# Minibinder design against a GIY-YIG domain protein

The target is a GIY-YIG catalytic domain-containing protein from Sphingomonadaceae.

Target sequence: MDPSFAALVDNLPASLEKLLACLAHSGGLALATSVPARAVYLFSEGDDYLYVGRTNRLRQRYLEHCRGKHNDAPFAFKLSRHETGNLKEKGGRTRLALQDDLDFSDAFQKAKERVKSMAFRWVEVTDANEQCLFEIYATLTLKARFNDFENH

Starting binder: SEEEERIARLGMLYFVTSKSPETQRNLLNLFRSVGEELMERVYRYARERYGDNERDAEAIRRLREERR

Predicted structure:
């Protein structure tokens, strides 16, 4: 039986507490063998909350963020836009154009190394409605700096 | 409740701004869990907030049709 919207909303603060209490992982590929598949996750640097996402393939999604090409690593791509002054709202170039730019490619590789060094936390969320709602709640409550409302 | 309405309004923001069909489908399913009275208030809010933008207004109309 699907939970009511009221029940989903009522659970959000407890889920956020769980997310923030999660022991942070870092160092790239060394995730525990028992990571859940379906989760909401958070990248942070200290108390600076940077990016929230959701996935049904947590280990693979983490590796994509850290090592993926431009389409697979949207967080690193967004960091690179900020670093190189290529923000879409300020006339920034298209993703396709930036993929061929040597200075942008260098920034993109450095951004992926930065993402690998970040604290990474997650909460298992198996219900699709709950997963979607919690991603929204966490993004806005934590004021995650690099979310752009586009998913993987 | 006020919190439910606040969260539903945030969901609407994500719906109108998203470029991902998967995200829009997930939000549609989420909105099917929202009661009719609350959903009508959210539609009114969305039309007032986003209705001047043609793309957003169309997205809201499609959401309402598909949610039925």
């Amino acid at each position: 039986m699907d939970p009511s919207f009221a029940a989903l909303v009522d659970n959000l603060p407890a889920s956020l507490e769980k997310l923030l209490a999660c022991l942070a992982h870092s160092g790239g590929l060394a995730l525990a063998t028992s990571v859940p598949a379906r989760a909401v996750y958070l990248f942070s640097e200290g108390d600076d909350y940077l990016y929230v996402g959701r996935t049904n393939r947590l280990r693979q999604r983490y590796l994509e963020h850290c090592r993926g090409k431009h389409n697979d690593a949207p967080f690193a791509f967004k960091l690179s836009r900020h670093e190189t002054g290529n923000l879409k709202e300020k006339g920034g170039r298209t993703r396709l154009a930036l993929q061929d730019d040597l200075d942008f490619s260098d920034a993109f590789q450095k951004a992926k190394e930065r993402v690998k060094s970040m604290a990474f936390r997650w909460v298992e969320v198996t219900d699709a409605n709950e997963q979607c709602l919690f991603e929204i709640y966490a993004t806005l409550t934590l004021k995650a700096r690099f979310n752009d409302f586009e998913n993987h | 409740s006020e919190e439910e309405e606040r969260i539903a309004r945030l969901g609407m923001l994500y719906f109108v701004t998203s470029k991902s069909p998967e995200t829009q489908r997930n939000l549609l399913n989420l909105f099917r869990s929202v009661g009719e009275e609350l959903m009508e208030r959210v539609y009114r809010y969305a039309r007032e907030r986003y209705g001047d933008n043609e793309r957003d207004a169309e997205a809201i109309r499609r959401l309402r049709e598909e949610r039925r």

All structures and effects described here come from computer predictions, not from measurements.

## Binder helices 1 and 2 around target F5

Round 1 introduces I7V/N26S/S33T/L38I, and the result is expected to be a stronger binder than the starting design. In helix 1, the smaller V7 keeps isoleucine's contacts with target F5, V9 and L12 but gives up those with L133 and Y137. In helix 2, S26 stays against target C132 and adds a hydrogen bond to N129, while T33 settles against target F5 and forms a backbone hydrogen bond with it. I38, in helix 3, loses leucine's contact with F5. The new hydrogen bonds may outweigh the lost packing, though no mutation can be credited alone. This variant becomes the template, the design on which later mutations are made.

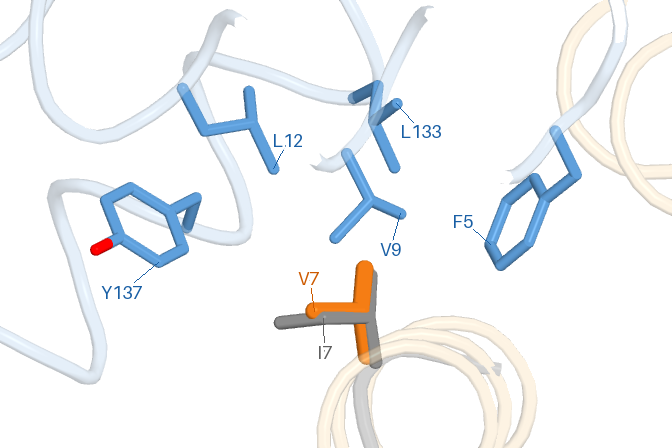
I7V near target F5, V9, L12, L133 and Y137, with the old side chain in gray, the new one in orange and target residues in blue. These views use one predicted model apiece and draw its polar contacts as dashes; the description keeps to bonds found in a majority of the models.

In round 2, E4M/V7R is expected to be a far weaker binder, and the template stays. The variant has no reliably predicted placement on the target. In the template, E4 lies against target F5 and A6, and V7 sits among F5, V9 and L12. Arginine would bring a long, charged side chain into that nonpolar patch, a plausible cause, although E4M may contribute.

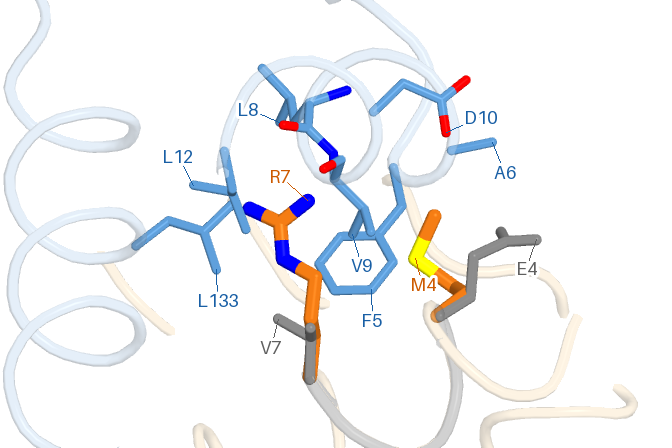
V7R and E4M laid onto the template's pose, near target F5, A6, V9 and L12.

Round 3 tries E3K/E4M/V16I/T33V, also predicted to bind far more weakly and dropped. Again the binding mode is uncertain. The mutations remove two negative charges beside target F5, A6 and V9, enlarge a residue that only grazes target H152, and take the hydroxyl from T33 beside F5. Sharing E4M with round 2 makes that mutation a suspect, but it is never tested alone.

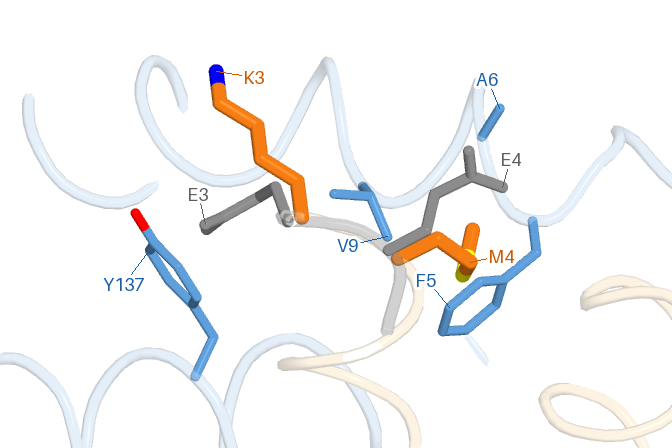
E4M and E3K laid onto the template's pose, near target F5, A6 and V9.

## Binder position 14 and target I136 and F149

A far weaker binder is expected from Y14L/V16L/T17L/N29S in round 4, so it is not kept. In the template, Y14 rests against target I136 and F149 and T17 against H152, while V16 and N29 are marginal to the interface. The variant cannot be placed with confidence. Three new leucines make this end of helix 1 more hydrophobic, which apparently does not guarantee a fit.

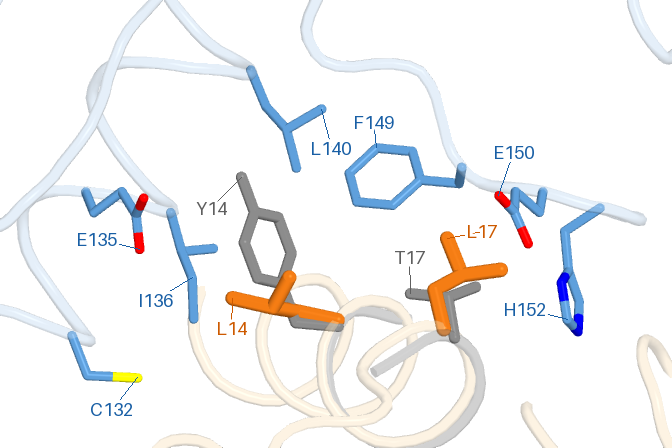
Y14L and T17L laid onto the template's pose, near target I136, F149 and H152.

Round 5 makes Y14K alone. It is expected to be a stronger binder and becomes the template. Lysine keeps tyrosine's contacts with target I136 and F149, so an aromatic ring is unnecessary here, and binder Y50 loses its contact with target H152. Lysine's carbon chain can cover nonpolar surface while its charged tip stays in water. Target E135 is nearby, but no salt bridge appears, and the contacts alone do not explain the gain.

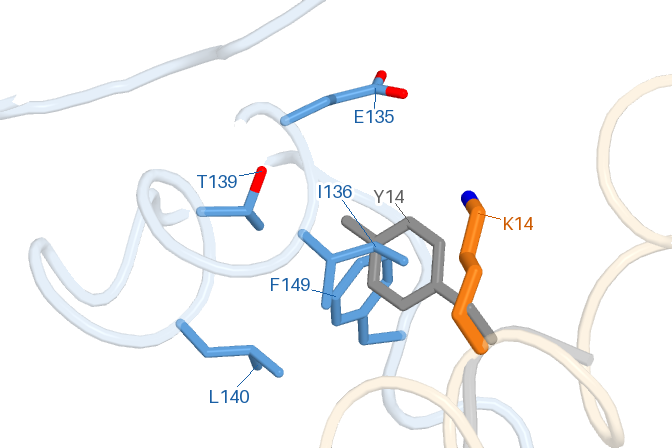
Y14K with target E135, I136, T139, L140 and F149.

With E3Q/K14L in round 6, the prediction is a far weaker binder, and K14 stays. No dependable complex emerges. E3 had touched target V9, and K14 had lain across I136 and F149. Both variants with leucine at 14 fare badly, suggesting that a short, branched side chain suits the site poorly, though both carry other mutations.

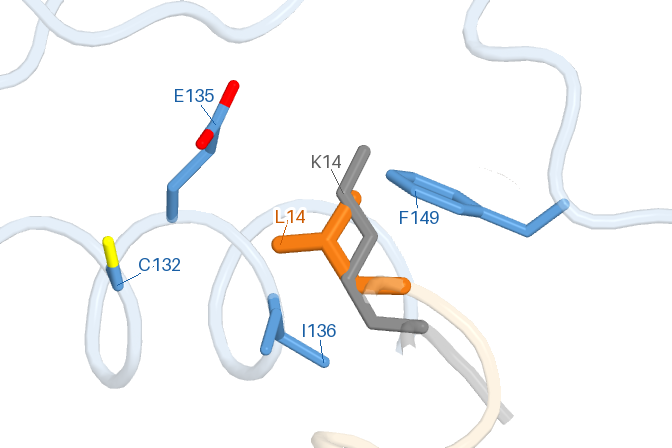
K14L near target C132, E135, I136 and F149.

## The nonpolar surface from target F5 to L140

Round 7, L27F/V34A, is expected to bind about as well as the template and is not adopted. F27 keeps leucine's contacts with target C132 and I136 and also reaches L133. In the loop after helix 2, A34 still touches target F5. Binder L30 gains contact with F5 while V7 loses it, so the packing seems to be redistributed without a net benefit.

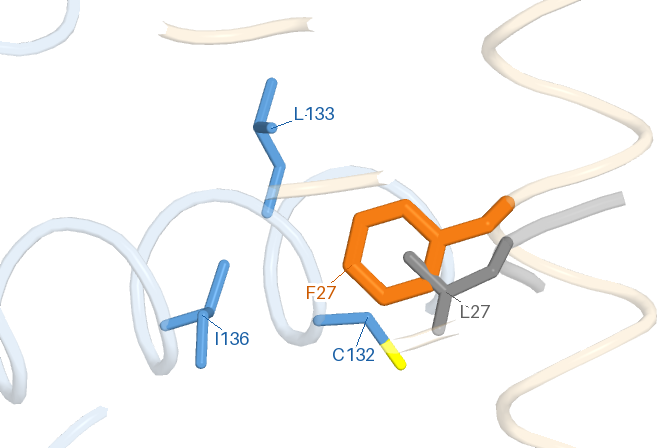
L27F with target C132, L133 and I136.

I38L/R47M, in round 8, gives what is expected to be a stronger binder, and both mutations enter the template. The restored L38 reaches target F5, which isoleucine did not. Position 47, also in helix 3, makes no lasting contact as either residue. Elsewhere, binder L30 gains contact with F5 and E4 with target V9, and S26 switches its hydrogen bond from target N129 to R54, replacing one from binder T23. Fuller enclosure of the F5 ring may help, but an indirect effect of M47 cannot be excluded.

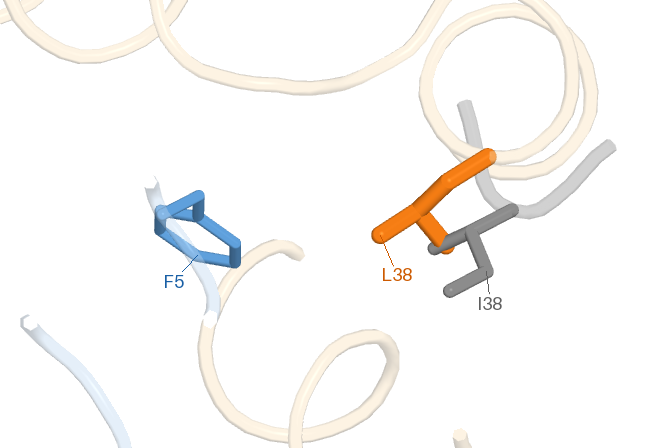
I38L beside target F5.

Round 9 tests A8G, which is expected to be a far weaker binder and is discarded. The methyl group of A8, in helix 1, presses against target F5, whereas glycine hardly reaches it. The binder shifts, and L30 loses its backbone hydrogen bond to target N129. Glycine also tends to destabilize helices, so both packing and helix stability may suffer.

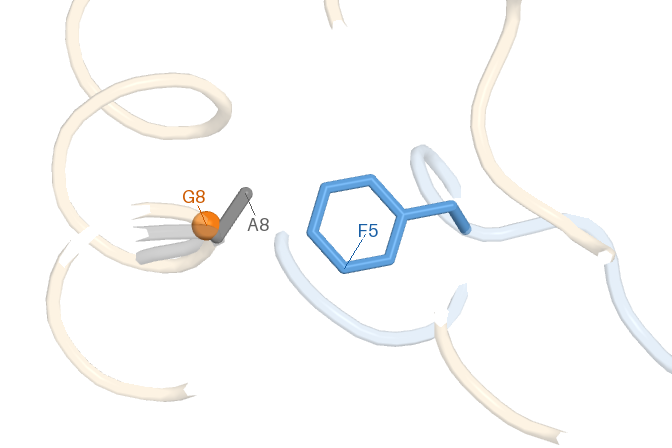
A8G beside target F5.

For V34M in round 10, the expectation is a weaker binder, and valine is retained. Both side chains touch target F5, so the contacts offer no clear reason. Since alanine was tolerated alongside L27F, this loop position may prefer something compact to a long, flexible methionine.

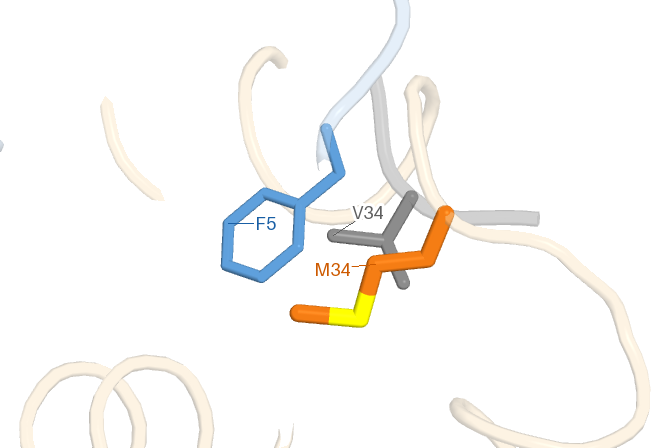
V34M beside target F5.

L10A, in round 11, leaves predicted binding about level and is not carried forward. L10, in helix 1, leans on target L140, while alanine only brushes I136, L140 and F149. Binder R6 now contacts L140 and hydrogen-bonds to target T141, though V7 loses touch with target L12 and L133. The arginine may compensate for the missing leucine.

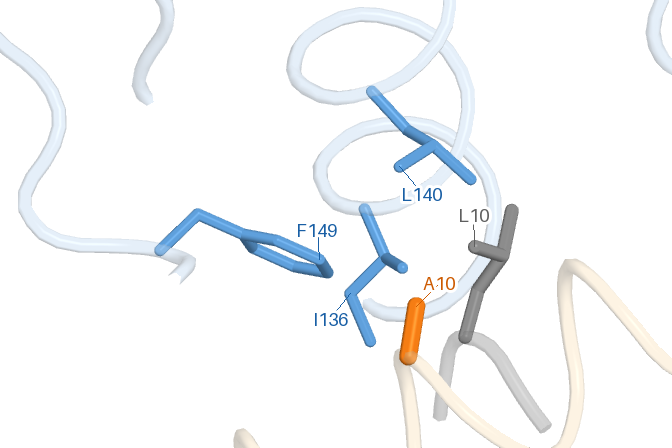
L10A with target I136, L140 and F149.

Round 12 combines L30I/D56K into what is expected to be a weaker binder, leaving the template unchanged. I30 keeps leucine's contacts with target F5, N129 and L133 but lacks its backbone hydrogen bond to N129. In helix 4, K56 loses aspartate's hydrogen bond to target H152. Either loss, or the reversed charge at 56, could be responsible.

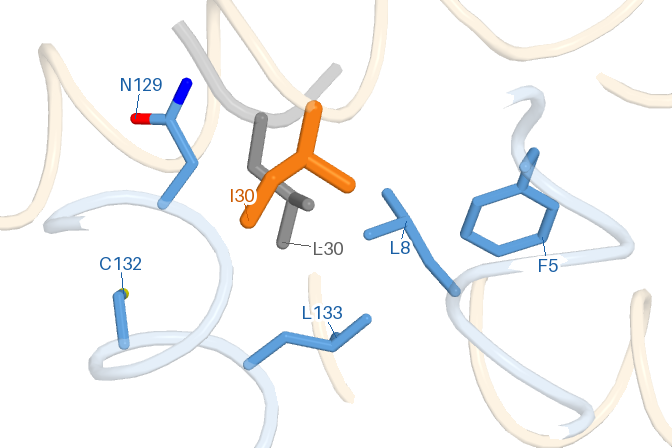
L30I with target F5, L8, N129, C132 and L133.

## Binder helix 2 and the interface margins

In round 13, E22D/N29L/L30K/R49Y is expected to be a far weaker binder and is set aside. The prediction finds no convincing arrangement for the pair. In the template, E22, N29 and R49 only skim target R54, N129 and H152, respectively, whereas L30 is seated among F5, N129 and L133. Placing a charge in that largely nonpolar site is the likeliest problem, although L30K is not isolated.

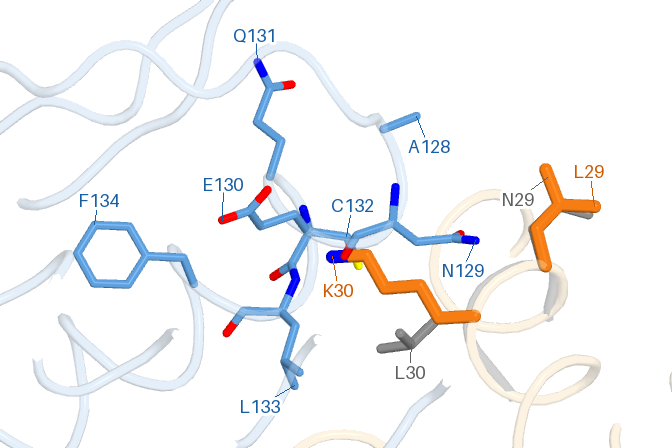
L30K and N29L laid onto the template's pose, near target N129, C132 and L133.

Round 14 makes E66Y, near the end of helix 4. Predicted binding is far weaker, and glutamate stays. Neither residue is in sustained contact with the target, so the interface contacts do not account for the drop.

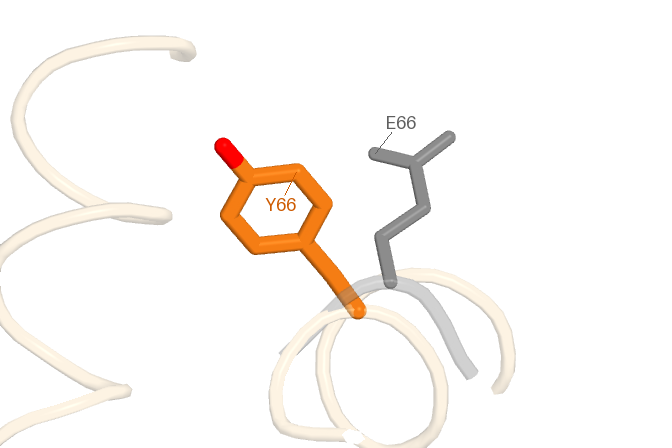
E66Y with the template laid onto the variant's pose and no target residue close enough to be drawn.

The L13F/K14P variant of round 15 is expected to be a far weaker binder and is dropped. Its position on the target is unresolved. In the template, L13 touches target F149, and K14 touches both I136 and F149. Proline lacks the backbone NH that a helix needs and may distort helix 1, while the bulkier F13 may crowd F149.

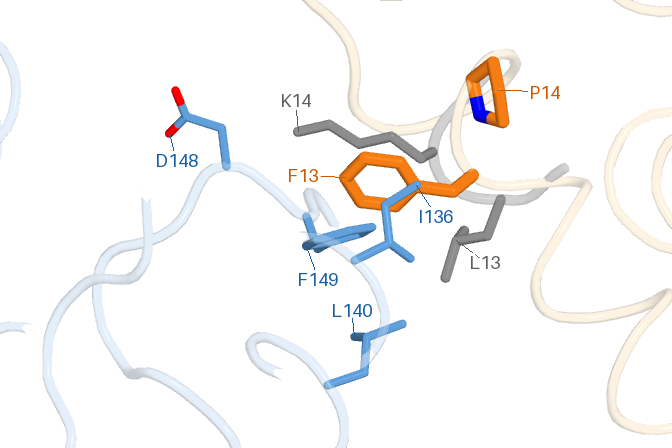
L13F and K14P laid onto the template's pose, near target I136, L140 and F149.

Round 16 brings K14M/S26Q, predicted to be a far weaker binder and not retained. M14 still contacts target I136 and F149 but has no charged tip. Q26 stays against target C132 but loses serine's hydrogen bond to R54. With nonpolar contacts preserved, the polar groups may matter, though the two effects cannot be separated.

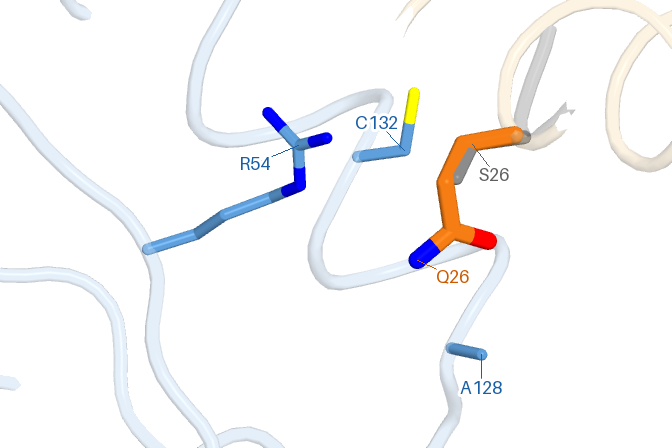
S26Q with target R54, A128 and C132.

T33W, in round 17, is expected to be a far weaker binder, so threonine remains. Tryptophan reaches target P3 and L8 as well as F5. However, binder L30 loses contact with F5, V7 loses target L133, and S26 trades its bond to target R54 for one to N129. The large ring may gain peripheral contacts by disturbing more central ones.

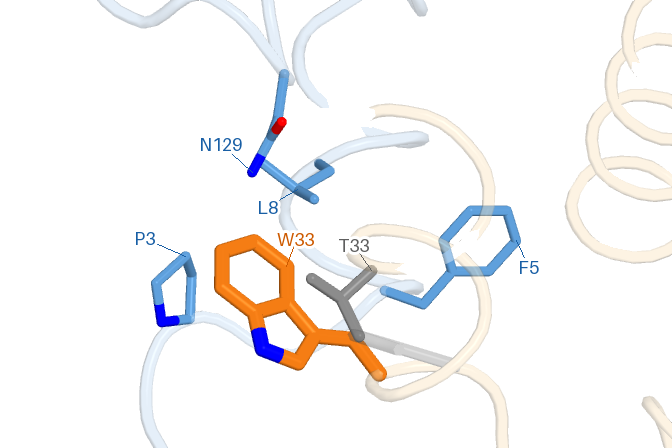
T33W with target P3, F5, L8 and N129.

Little change in binding is expected from L10A/L30I/R49Q/D56M in round 18, and the template stands. A10 loosens the contact with target L140, I30 keeps its packing without the bond to target N129, and Q49 and M56 are clear of target H152. Both hydrogen bonds lost in round 12 are absent here too, so neither looks essential. The lysine at 56 may have been that round's problem, unless the other mutations compensate here.

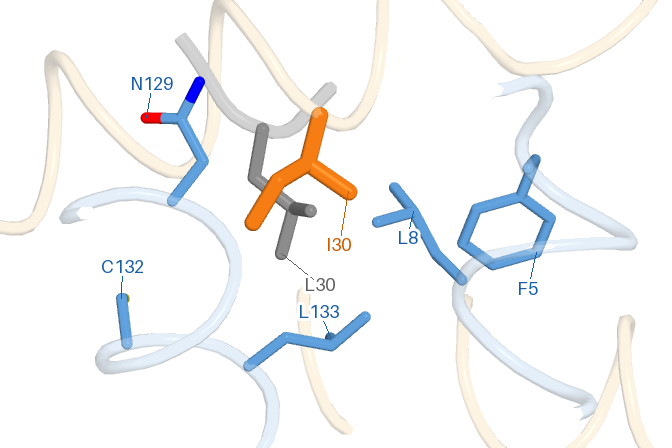
L30I with target F5, L8, N129, C132 and L133.

Round 19 tries R6K/L38V, which is expected to bind much like the template and is not adopted. K6 gives up a faint contact with target Y137, V38 no longer reaches target F5, and binder E4 loses touch with target V9. The L38 contact thus looks dispensable, which cautions against crediting it alone for round 8.

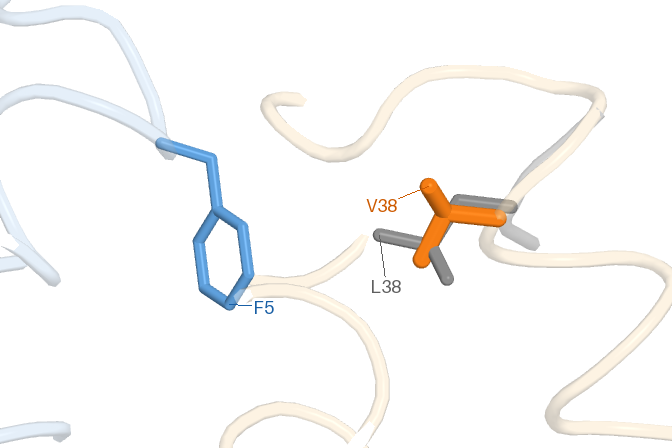
L38V beside target F5.

## The whole interface

The best design is the template from round 8, which carries I7V/Y14K/N26S/S33T/R47M and has the original L38 restored. It is expected to be a far stronger binder than the starting design, and its interface is predicted with confidence.

Final binder: SEEEERVARLGMLKFVTSKSPETQRSLLNLFRTVGEELMERVYRYAMERYGDNERDAEAIRRLREERR

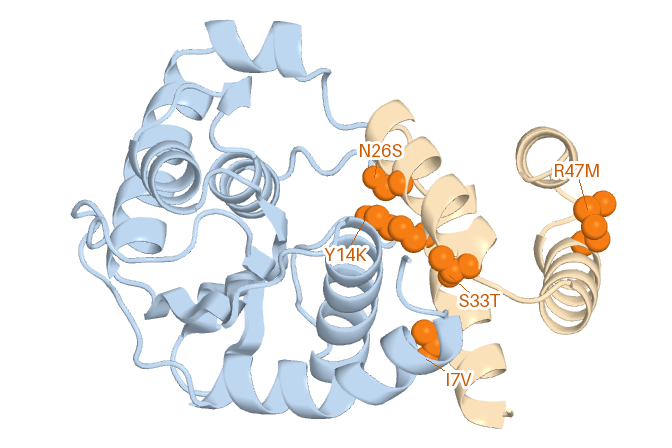
The final complex, with the target in pale blue, the binder in pale orange and side chains that differ from the start as orange spheres.

The predictions favor a close, mostly nonpolar fit around target F5, supplied by binder E4, V7, A8, L30, T33, V34 and L38. They favor alanine over glycine at 8 and compact side chains at 33 and 34. Position 7, which also meets target V9, L12 and L133, suits a branched aliphatic residue, as does position 30.

Along the target helix holding C132 and I136, the predictions favor serine at binder 26, able to hydrogen-bond to target R54 or N129, and a hydrophobic residue at 27. Lysine is preferred at binder 14, against target I136 and F149. Binder positions 10 and 38 appear more forgiving.

The clearest things to avoid in the binder are G8, W33, M34 and Y66, each predicted to weaken binding on its own. Charges at 7 or 30, methionine at 4, glutamine at 26, lysine at 56, and leucine, methionine or proline at 14 are also suspect, although they appear only in combination with other mutations.